# Side-chain substitutions in a minibinder against a MerR family regulator

The target is a MerR family transcriptional regulator from Thermotogota, possibly a single domain of it.

Target sequence: MEDRRKPSKEKASRPIPPDEANMPKFIISVAAKMLQLHPQTLRQYEKRGYVTPFRLGNLRLYSERDIHTINRIKELADEGIPTNGIDRILALERRIEELERLLEAYEIEIVSLKNRIRKEVPPLPVKIEVKSYEFQFYGESSKEEDEDTR

The binder is an 83-residue minibinder that faces the target with an N-terminal loop and three helices.

Starting sequence: GSDFNPENPTPEQIERVRENLRERAAEEGGDFSSEIRAGERKVASDDPAVTEADKGLARIFIPVLEEVQAEFQDPAFVERYLQ

The site on the target has two parts: a stretch of helix and loop from D19 to V30, and two strands joined by a turn, which present the hydrophobic residues F54, L56, L59 and L61. All structures and outcomes here are inferred from computational prediction rather than measured. Each variant is made from, and compared with, the best design so far, called the current lead.

## 1. E23->M/F61->K

Predicted binding to the target after E23->M/F61->K is greatly reduced. Binder E23, on helix 1, only grazes target V30, whereas binder F61, on helix 3, lies against target M23, P24, F54, L56 and L61. The variant cannot be placed reliably on the target. Putting a lysine charge into that hydrophobic cluster is a plausible cause, though the substitutions are not separated.

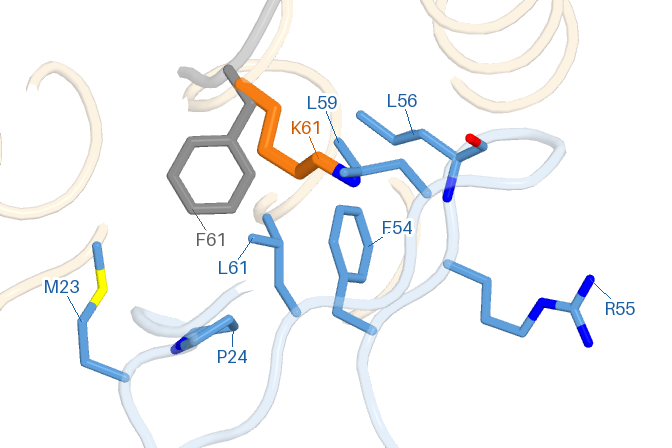
F61->K overlaid on the earlier pose near target M23, P24, F54, L56 and L61, with the old side chain gray, the new one orange and target residues blue. Here and below, any dashes link polar atoms that lie close in one sampled model; some don't hold up in repeat predictions, and the text doesn't count them.

## 2. F4->Q/G39->K

Looking at F4->Q/G39->K, the predicted binding verdict is strongly unfavorable. Binder F4, in the loop, rests on target D19 and M23, and binder G39, on helix 2, just reaches target L56. No dependable complex emerges after the change. Glutamine gives up an aromatic surface and lysine adds bulk where there was no side chain, so either could be responsible.

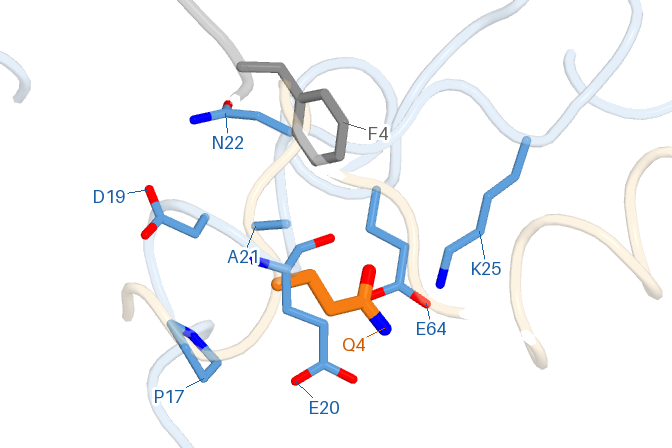
F4->Q overlaid on the earlier pose, near target D19, E20 and N22.

## 3. E35->V/D54->Y

The E35->V/D54->Y variant is modelled as a severely impaired binder. In the current lead, E35 on helix 2 meets target L56, and D54 on helix 3 brushes target F54. The variant's position is too uncertain to show new contacts. Valine is shorter than glutamate and less suited to a helix, while tyrosine may crowd the interface.

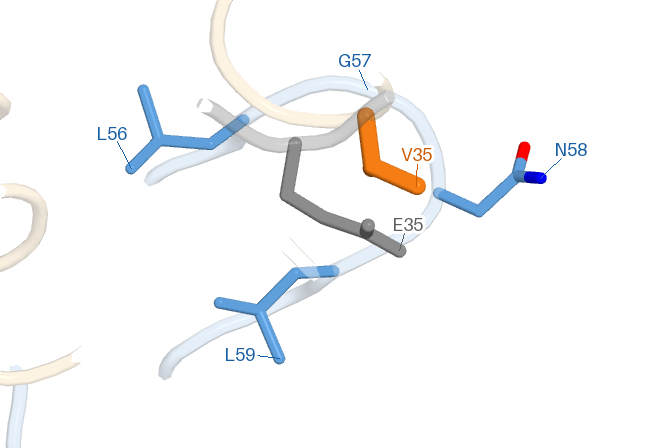
E35->V overlaid on the earlier pose, beside target L56, G57, N58 and L59.

## 4. V17->F/K42->I

Computed binding after V17->F/K42->I falls sharply. Binder V17, on helix 1, sits against target K25, and binder K42, on helix 2, lies across target F54 and L56. The variant has no well-defined binding mode. A phenyl ring may be too large for the valine's space, or branched isoleucine may replace the flexible lysine poorly. The starting design remains the current lead.

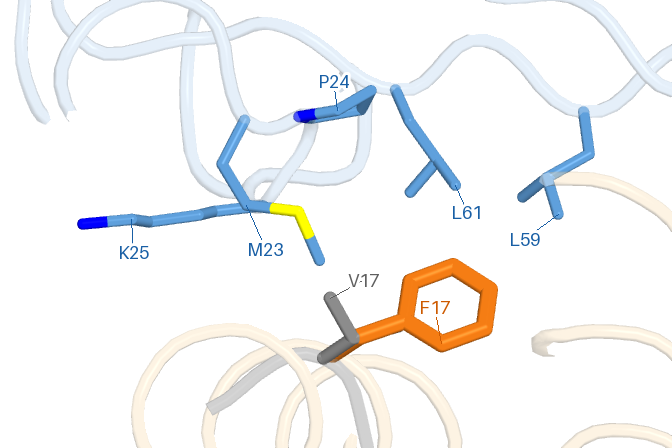
V17->F overlaid on the earlier pose, near target K25, L59 and L61.

## 5. D3->E/P9->Y

For D3->E/P9->Y, the predicted binding verdict is strongly favorable. Both positions lie in the binder's loop. Where P9 only skimmed target M23, Y9 packs against it and hydrogen-bonds to the backbone of target P24. Binder E3 just reaches target D19, whereas D3 had no steady partner.

Elsewhere, binder F4 gains target P24, binder N8 hydrogen-bonds to target D19, and binder L65 meets target L59. Binder N20 loses its bond to the target K25 backbone, and binder F61 leaves target M23 and P24. Tyrosine's ring and hydroxyl plausibly suit a nonpolar patch with exposed backbone, but the gain belongs to the pair. This variant becomes the current lead.

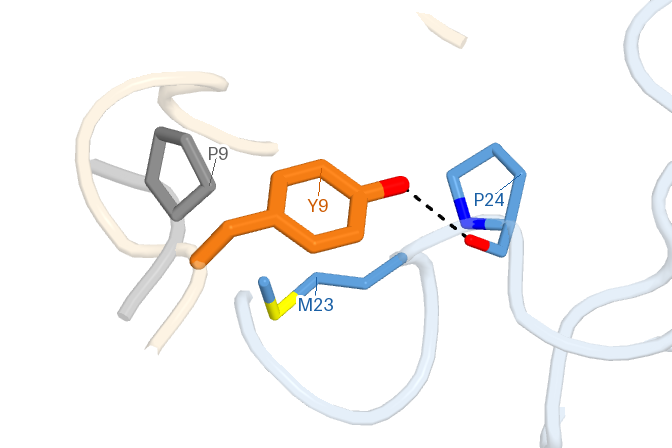
P9->Y with target M23 and P24.

## 6. Y9->M/Q13->K

The Y9->M/Q13->K variant is predicted to be an impaired binder. Binder M9 still touches target M23 but lacks tyrosine's hydrogen bond to target P24. On helix 1, binder K13 keeps glutamine's contact with target M23 and adds a salt bridge to target E20. That ion pair apparently fails to offset the other changes: binder R16 approaches the similarly charged target K25, and binder E35 and L65 lose target L59.

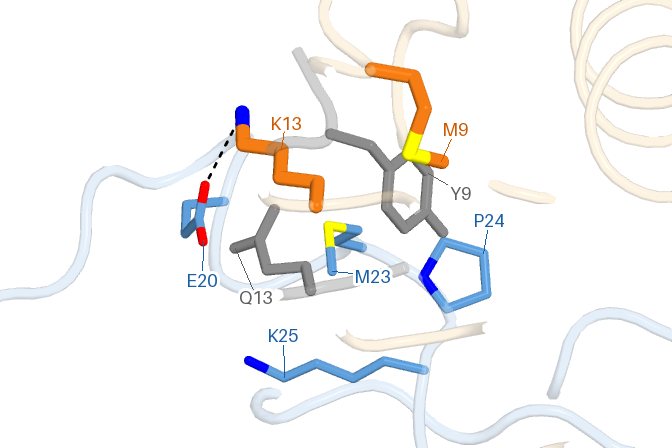
Y9->M and Q13->K with target E20, M23, P24 and K25.

## 7. K42->L/D54->S

Predicted binding after K42->L/D54->S is essentially unchanged. Binder L42 keeps lysine's contact with target F54 but not with target L56, and binder S54 grazes target F54 as aspartate did. Neither charge appears essential, which casts some suspicion on V17->F in variant 4, although leucine and isoleucine differ in shape. The pair is not carried forward.

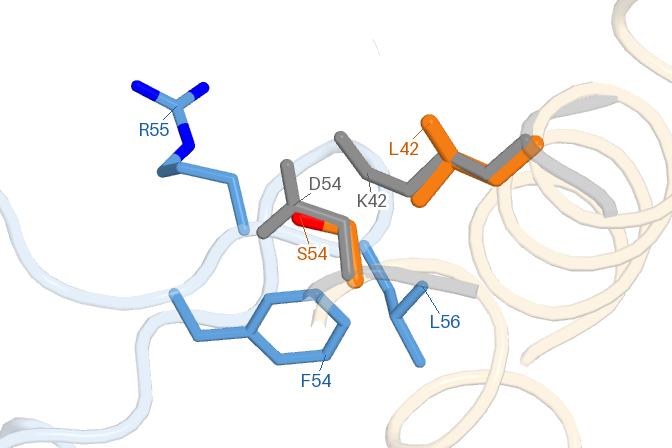
K42->L and D54->S with target F54, R55 and L56.

## 8. R24->I/A58->V

Looking at R24->I/A58->V, the computed binding verdict is strongly unfavorable. Binder R24, on helix 1, lightly touches target I27 and L59, and binder A58, on helix 3, lightly touches target F54 and L56. Their replacements pack more firmly, on target I27 and L56 respectively. However, binder N8, V17 and N20 lose their respective contacts with target D19, K25 and V30. The branched side chains may gain local packing at the expense of the wider fit.

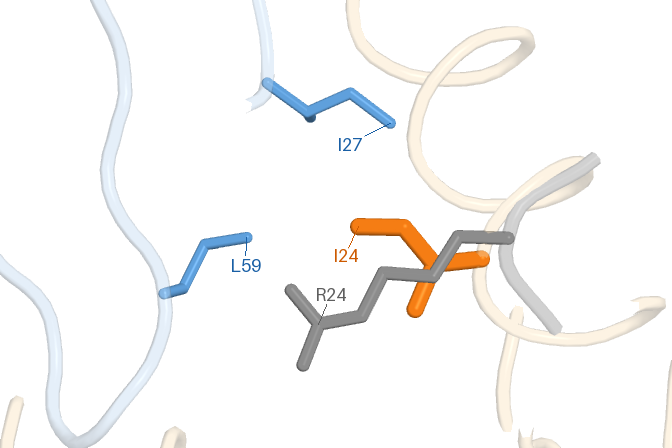
R24->I near target I27 and L59, with the old binder overlaid on the new pose.

## 9. F4->R/Y9->F

The F4->R/Y9->F variant is expected to be a much weaker binder. Binder F4 spans target D19, N22, M23 and P24, with a backbone hydrogen bond to the first, but arginine here finds no steady partner. Binder F9 packs against target M23 and P24 without tyrosine's hydrogen bond, and binder N8 releases target D19. Losing the ring at one position and the hydroxyl at the other probably loosens the loop, in unknown shares.

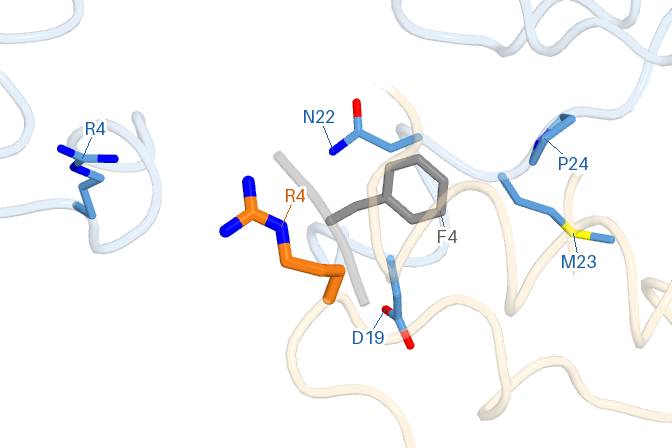
Binder F4->R with target D19, N22, M23, P24 and the target's own R4.

## 10. N5->Y/N20->K

Modelled binding after N5->Y/N20->K stays about the same. In the binder's loop, the backbone hydrogen bond from N5 to target D19 disappears, and Y5 makes no lasting contact. On helix 1, binder K20 lies against target I27 and V30, as asparagine did. The loop bond seems dispensable, and the current lead is retained.

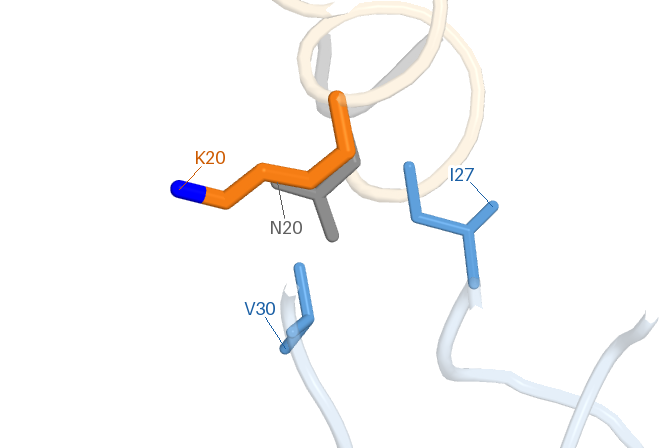
N20->K with target I27 and V30.

## 11. F4->Q/A58->W

For F4->Q/A58->W, the predicted binding verdict is strongly unfavorable. The variant cannot be docked with confidence. It removes the binder ring that covers target D19, N22, M23 and P24, and puts tryptophan where alanine just reached target F54 and L56. Both lost packing and crowding are plausible. As in variant 2, the glutamine comes with a bulky second substitution, so its own cost is unresolved.

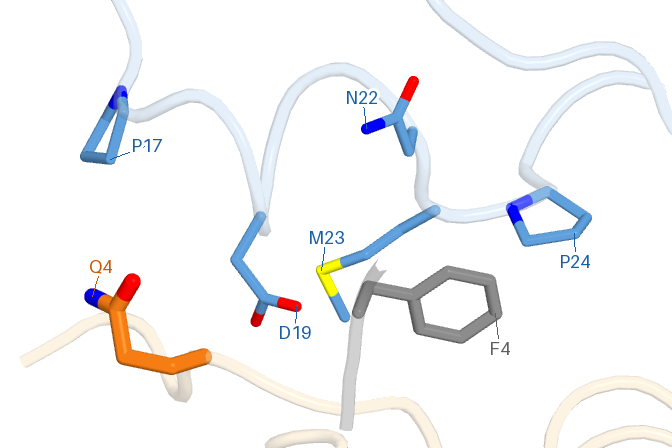
F4->Q overlaid on the earlier pose, near target D19, N22, M23 and P24.

## 12. E3->A/L57->H

The E3->A/L57->H variant is computed to be a weaker binder. Binder A3 grazes target D19 as glutamate did, and binder H57, on helix 3, keeps leucine's contacts with target P24 and F54. Nearby, binder F61 gains target P24, but binder Y9 loses its hydrogen bond there and binder F4 leaves target M23 and P24. A polar imidazole may suit this hydrophobic patch poorly, or alanine may alter the loop directly.

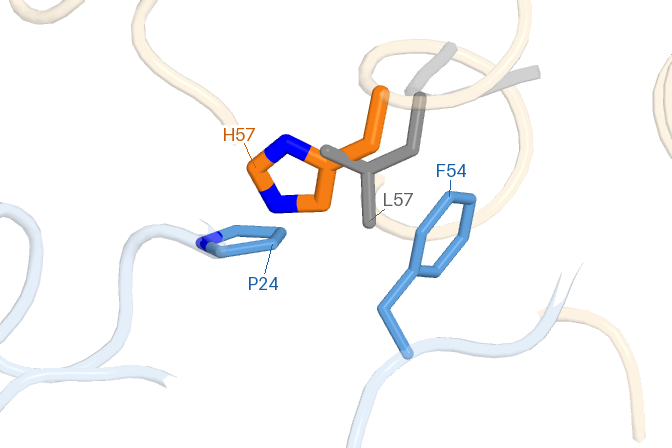
L57->H with target P24 and F54.

## 13. E3->A/G39->A

Predicted binding after E3->A/G39->A drops steeply. Binder position 3 again stays marginal to target D19, while binder A39 presses on target L56, which glycine hardly touched. Binder D54 and F61 gain target F54, binder L65 loses target L59, and binder R16 nears the positive target K25. Since variant 12 shares E3->A and suffers less, even a methyl group at binder position 39 may disturb the fit.

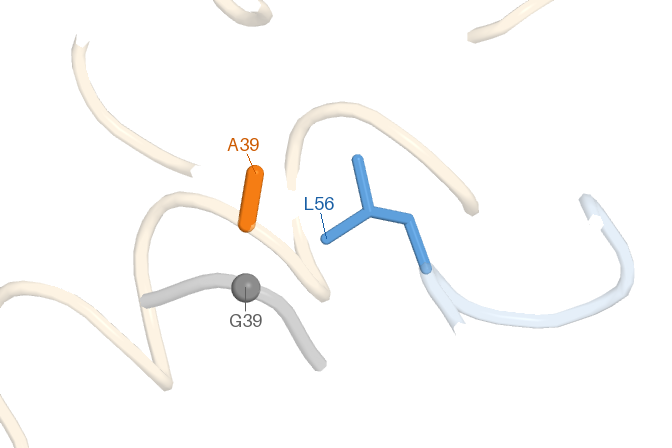
G39->A with target L56.

## 14. E35->Y/F61->I

Looking at E35->Y/F61->I, the modelled binding verdict is strongly unfavorable. Binder position 35 trades target L56 for N58 while keeping target L59. Binder I61 retains phenylalanine's contact with target L61 and adds target L56. Binder N20 regains its bond to the target K25 backbone, while binder R16 comes close to that lysine's charge. Beyond this possible repulsion, the contacts do not explain so large a loss.

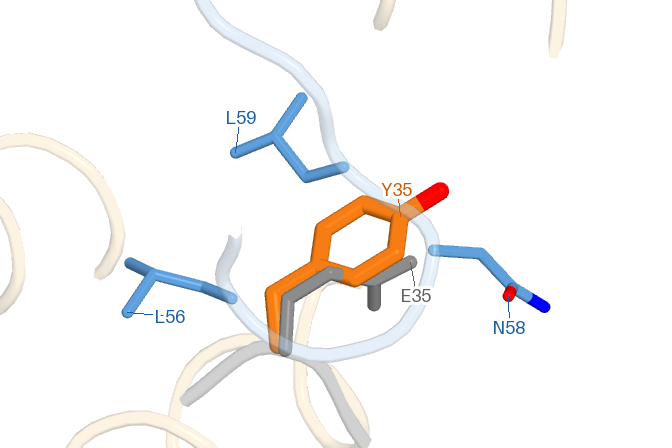
E35->Y with target L56, N58 and L59.

## 15. N20->Q/L57->I

The N20->Q/L57->I variant is predicted to be an improved binder. Binder Q20 keeps asparagine's packing against target I27 and V30 and adds hydrogen bonds to the backbone of target K25 and I27. Its extra methylene probably brings the amide within reach of both. Binder I57 touches target P24 and F54 as leucine did. In addition, binder K42 bonds to the target R55 backbone and binder D54 settles against target F54. Both substitutions are carried forward in the new current lead.

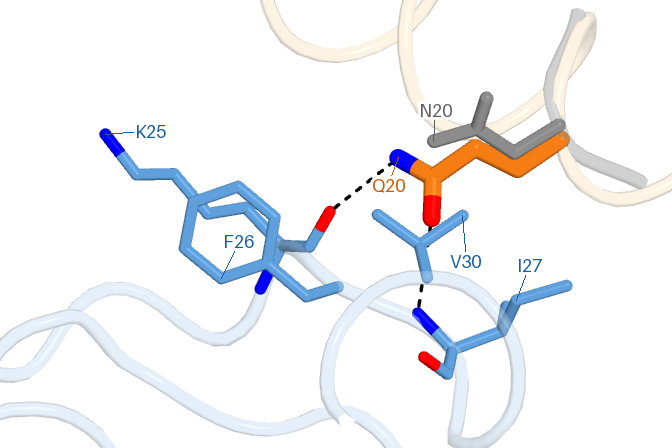
N20->Q with target K25, F26, I27 and V30.

## 16. F4->Y/D54->E

Computed binding after F4->Y/D54->E is roughly unchanged. Binder Y4 covers target N22, M23 and P24, losing only phenylalanine's contact with target D19, and binder E54 rests on target F54 as aspartate did. Keeping an aromatic ring and an acid apparently preserves the fit. Neither substitution is adopted.

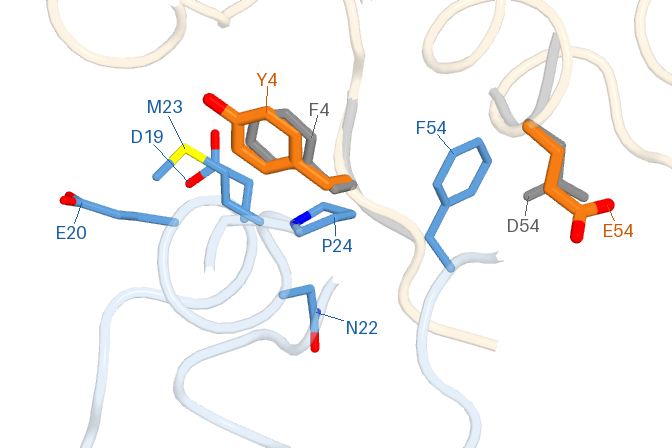
F4->Y and D54->E with target D19, N22, M23, P24 and F54.

## 17. A38->L/A58->K

For A38->L/A58->K, the predicted binding verdict is strongly unfavorable. Binder A38, on helix 2, sits against target L56, whereas leucine meets target G57 instead. Binder K58 leans on target L56, which alanine only brushed. The binder shifts, its F4 and N5 losing target D19 and its Q13 losing target M23. The two larger side chains likely wedge the surfaces out of alignment.

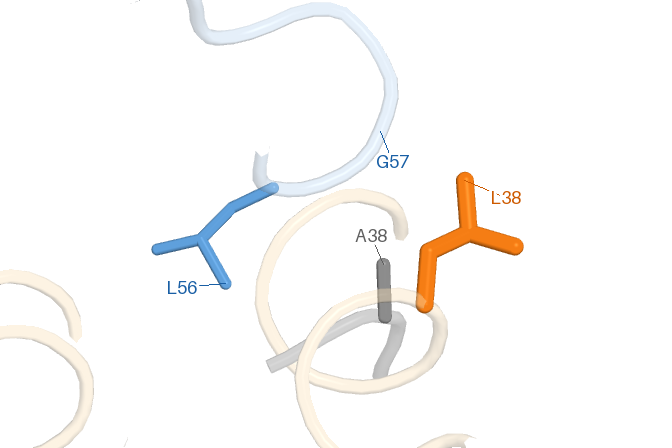
A38->L with target L56 and G57.

## 18. A38->S/I57->L

The A38->S/I57->L variant is modelled as an equivalent binder. Binder S38 keeps alanine's contact with target L56 and adds a hydrogen bond to the target G57 backbone. Binder L57 still meets target P24 and F54, though binder K42 loses its bond to target R55 and binder D54 its packing on target F54. Tolerance of the returning leucine hints that Q20 drives the gain in variant 15, but serine could be masking a cost. The current lead stands.

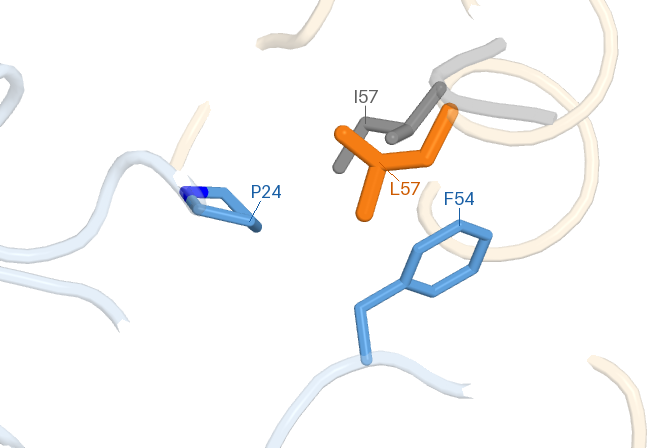
I57->L with target P24 and F54.

## 19. N5->K/N8->D

Predicted binding after N5->K/N8->D is about the same. Both loop positions lose their hydrogen bonds to target D19: binder K5 has no steady contact, and binder D8 places a like charge beside that aspartate. Binder Q13 gains a hydrogen bond to target E20. Either this compensates or the lost bonds contribute little. The pair is not retained.

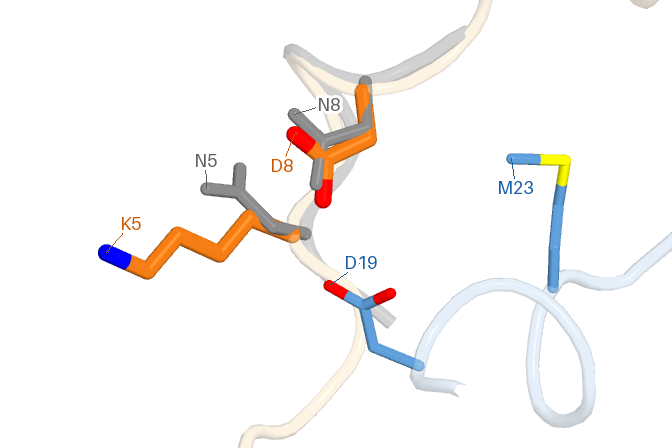
N5->K and N8->D with target D19 and M23.

## The final design

The best design is variant 15, which carries D3->E/P9->Y/N20->Q/L57->I relative to the start. Its interface is confidently modelled, and its predicted binding is far better than that of the starting design.

Final sequence: GSEFNPENYTPEQIERVREQLRERAAEEGGDFSSEIRAGERKVASDDPAVTEADKGIARIFIPVLEEVQAEFQDPAFVERYLQ

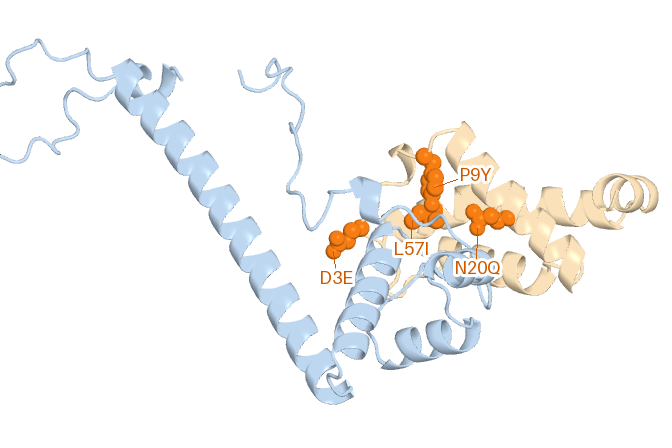
The final complex, with the target pale blue, the binder pale orange and side chains that differ from the start as orange spheres.

## What this target wants from a binder

Because substitutions come in pairs, preferences at single positions are inferences. The predictions favor two aromatic residues in the binder's loop over target M23 and P24: phenylalanine or tyrosine at position 4, and tyrosine at position 9, which also bonds to the target backbone. On helix 1 they favor glutamine at position 20, reaching the backbone of target K25 and I27.

Over the target's strands, the favored designs place leucine or isoleucine at binder position 57, against target P24 and F54. They retain binder F61 against target L61, and binder L21, E35 and L65 around target L59. Near target L56 they keep the binder's side chains small: alanine or serine at 38, glycine at 39 and alanine at 58. Binder positions 5 and 8 are more permissive, while 42 accepts leucine and 54 accepts serine or glutamate.

The predictions disfavor variants that strip the loop of its aromatic groups, put a charge at binder position 61, or add bulk around target L56. An extra salt bridge or hydrophobic contact does not improve predicted binding in variants where the surrounding fit is lost.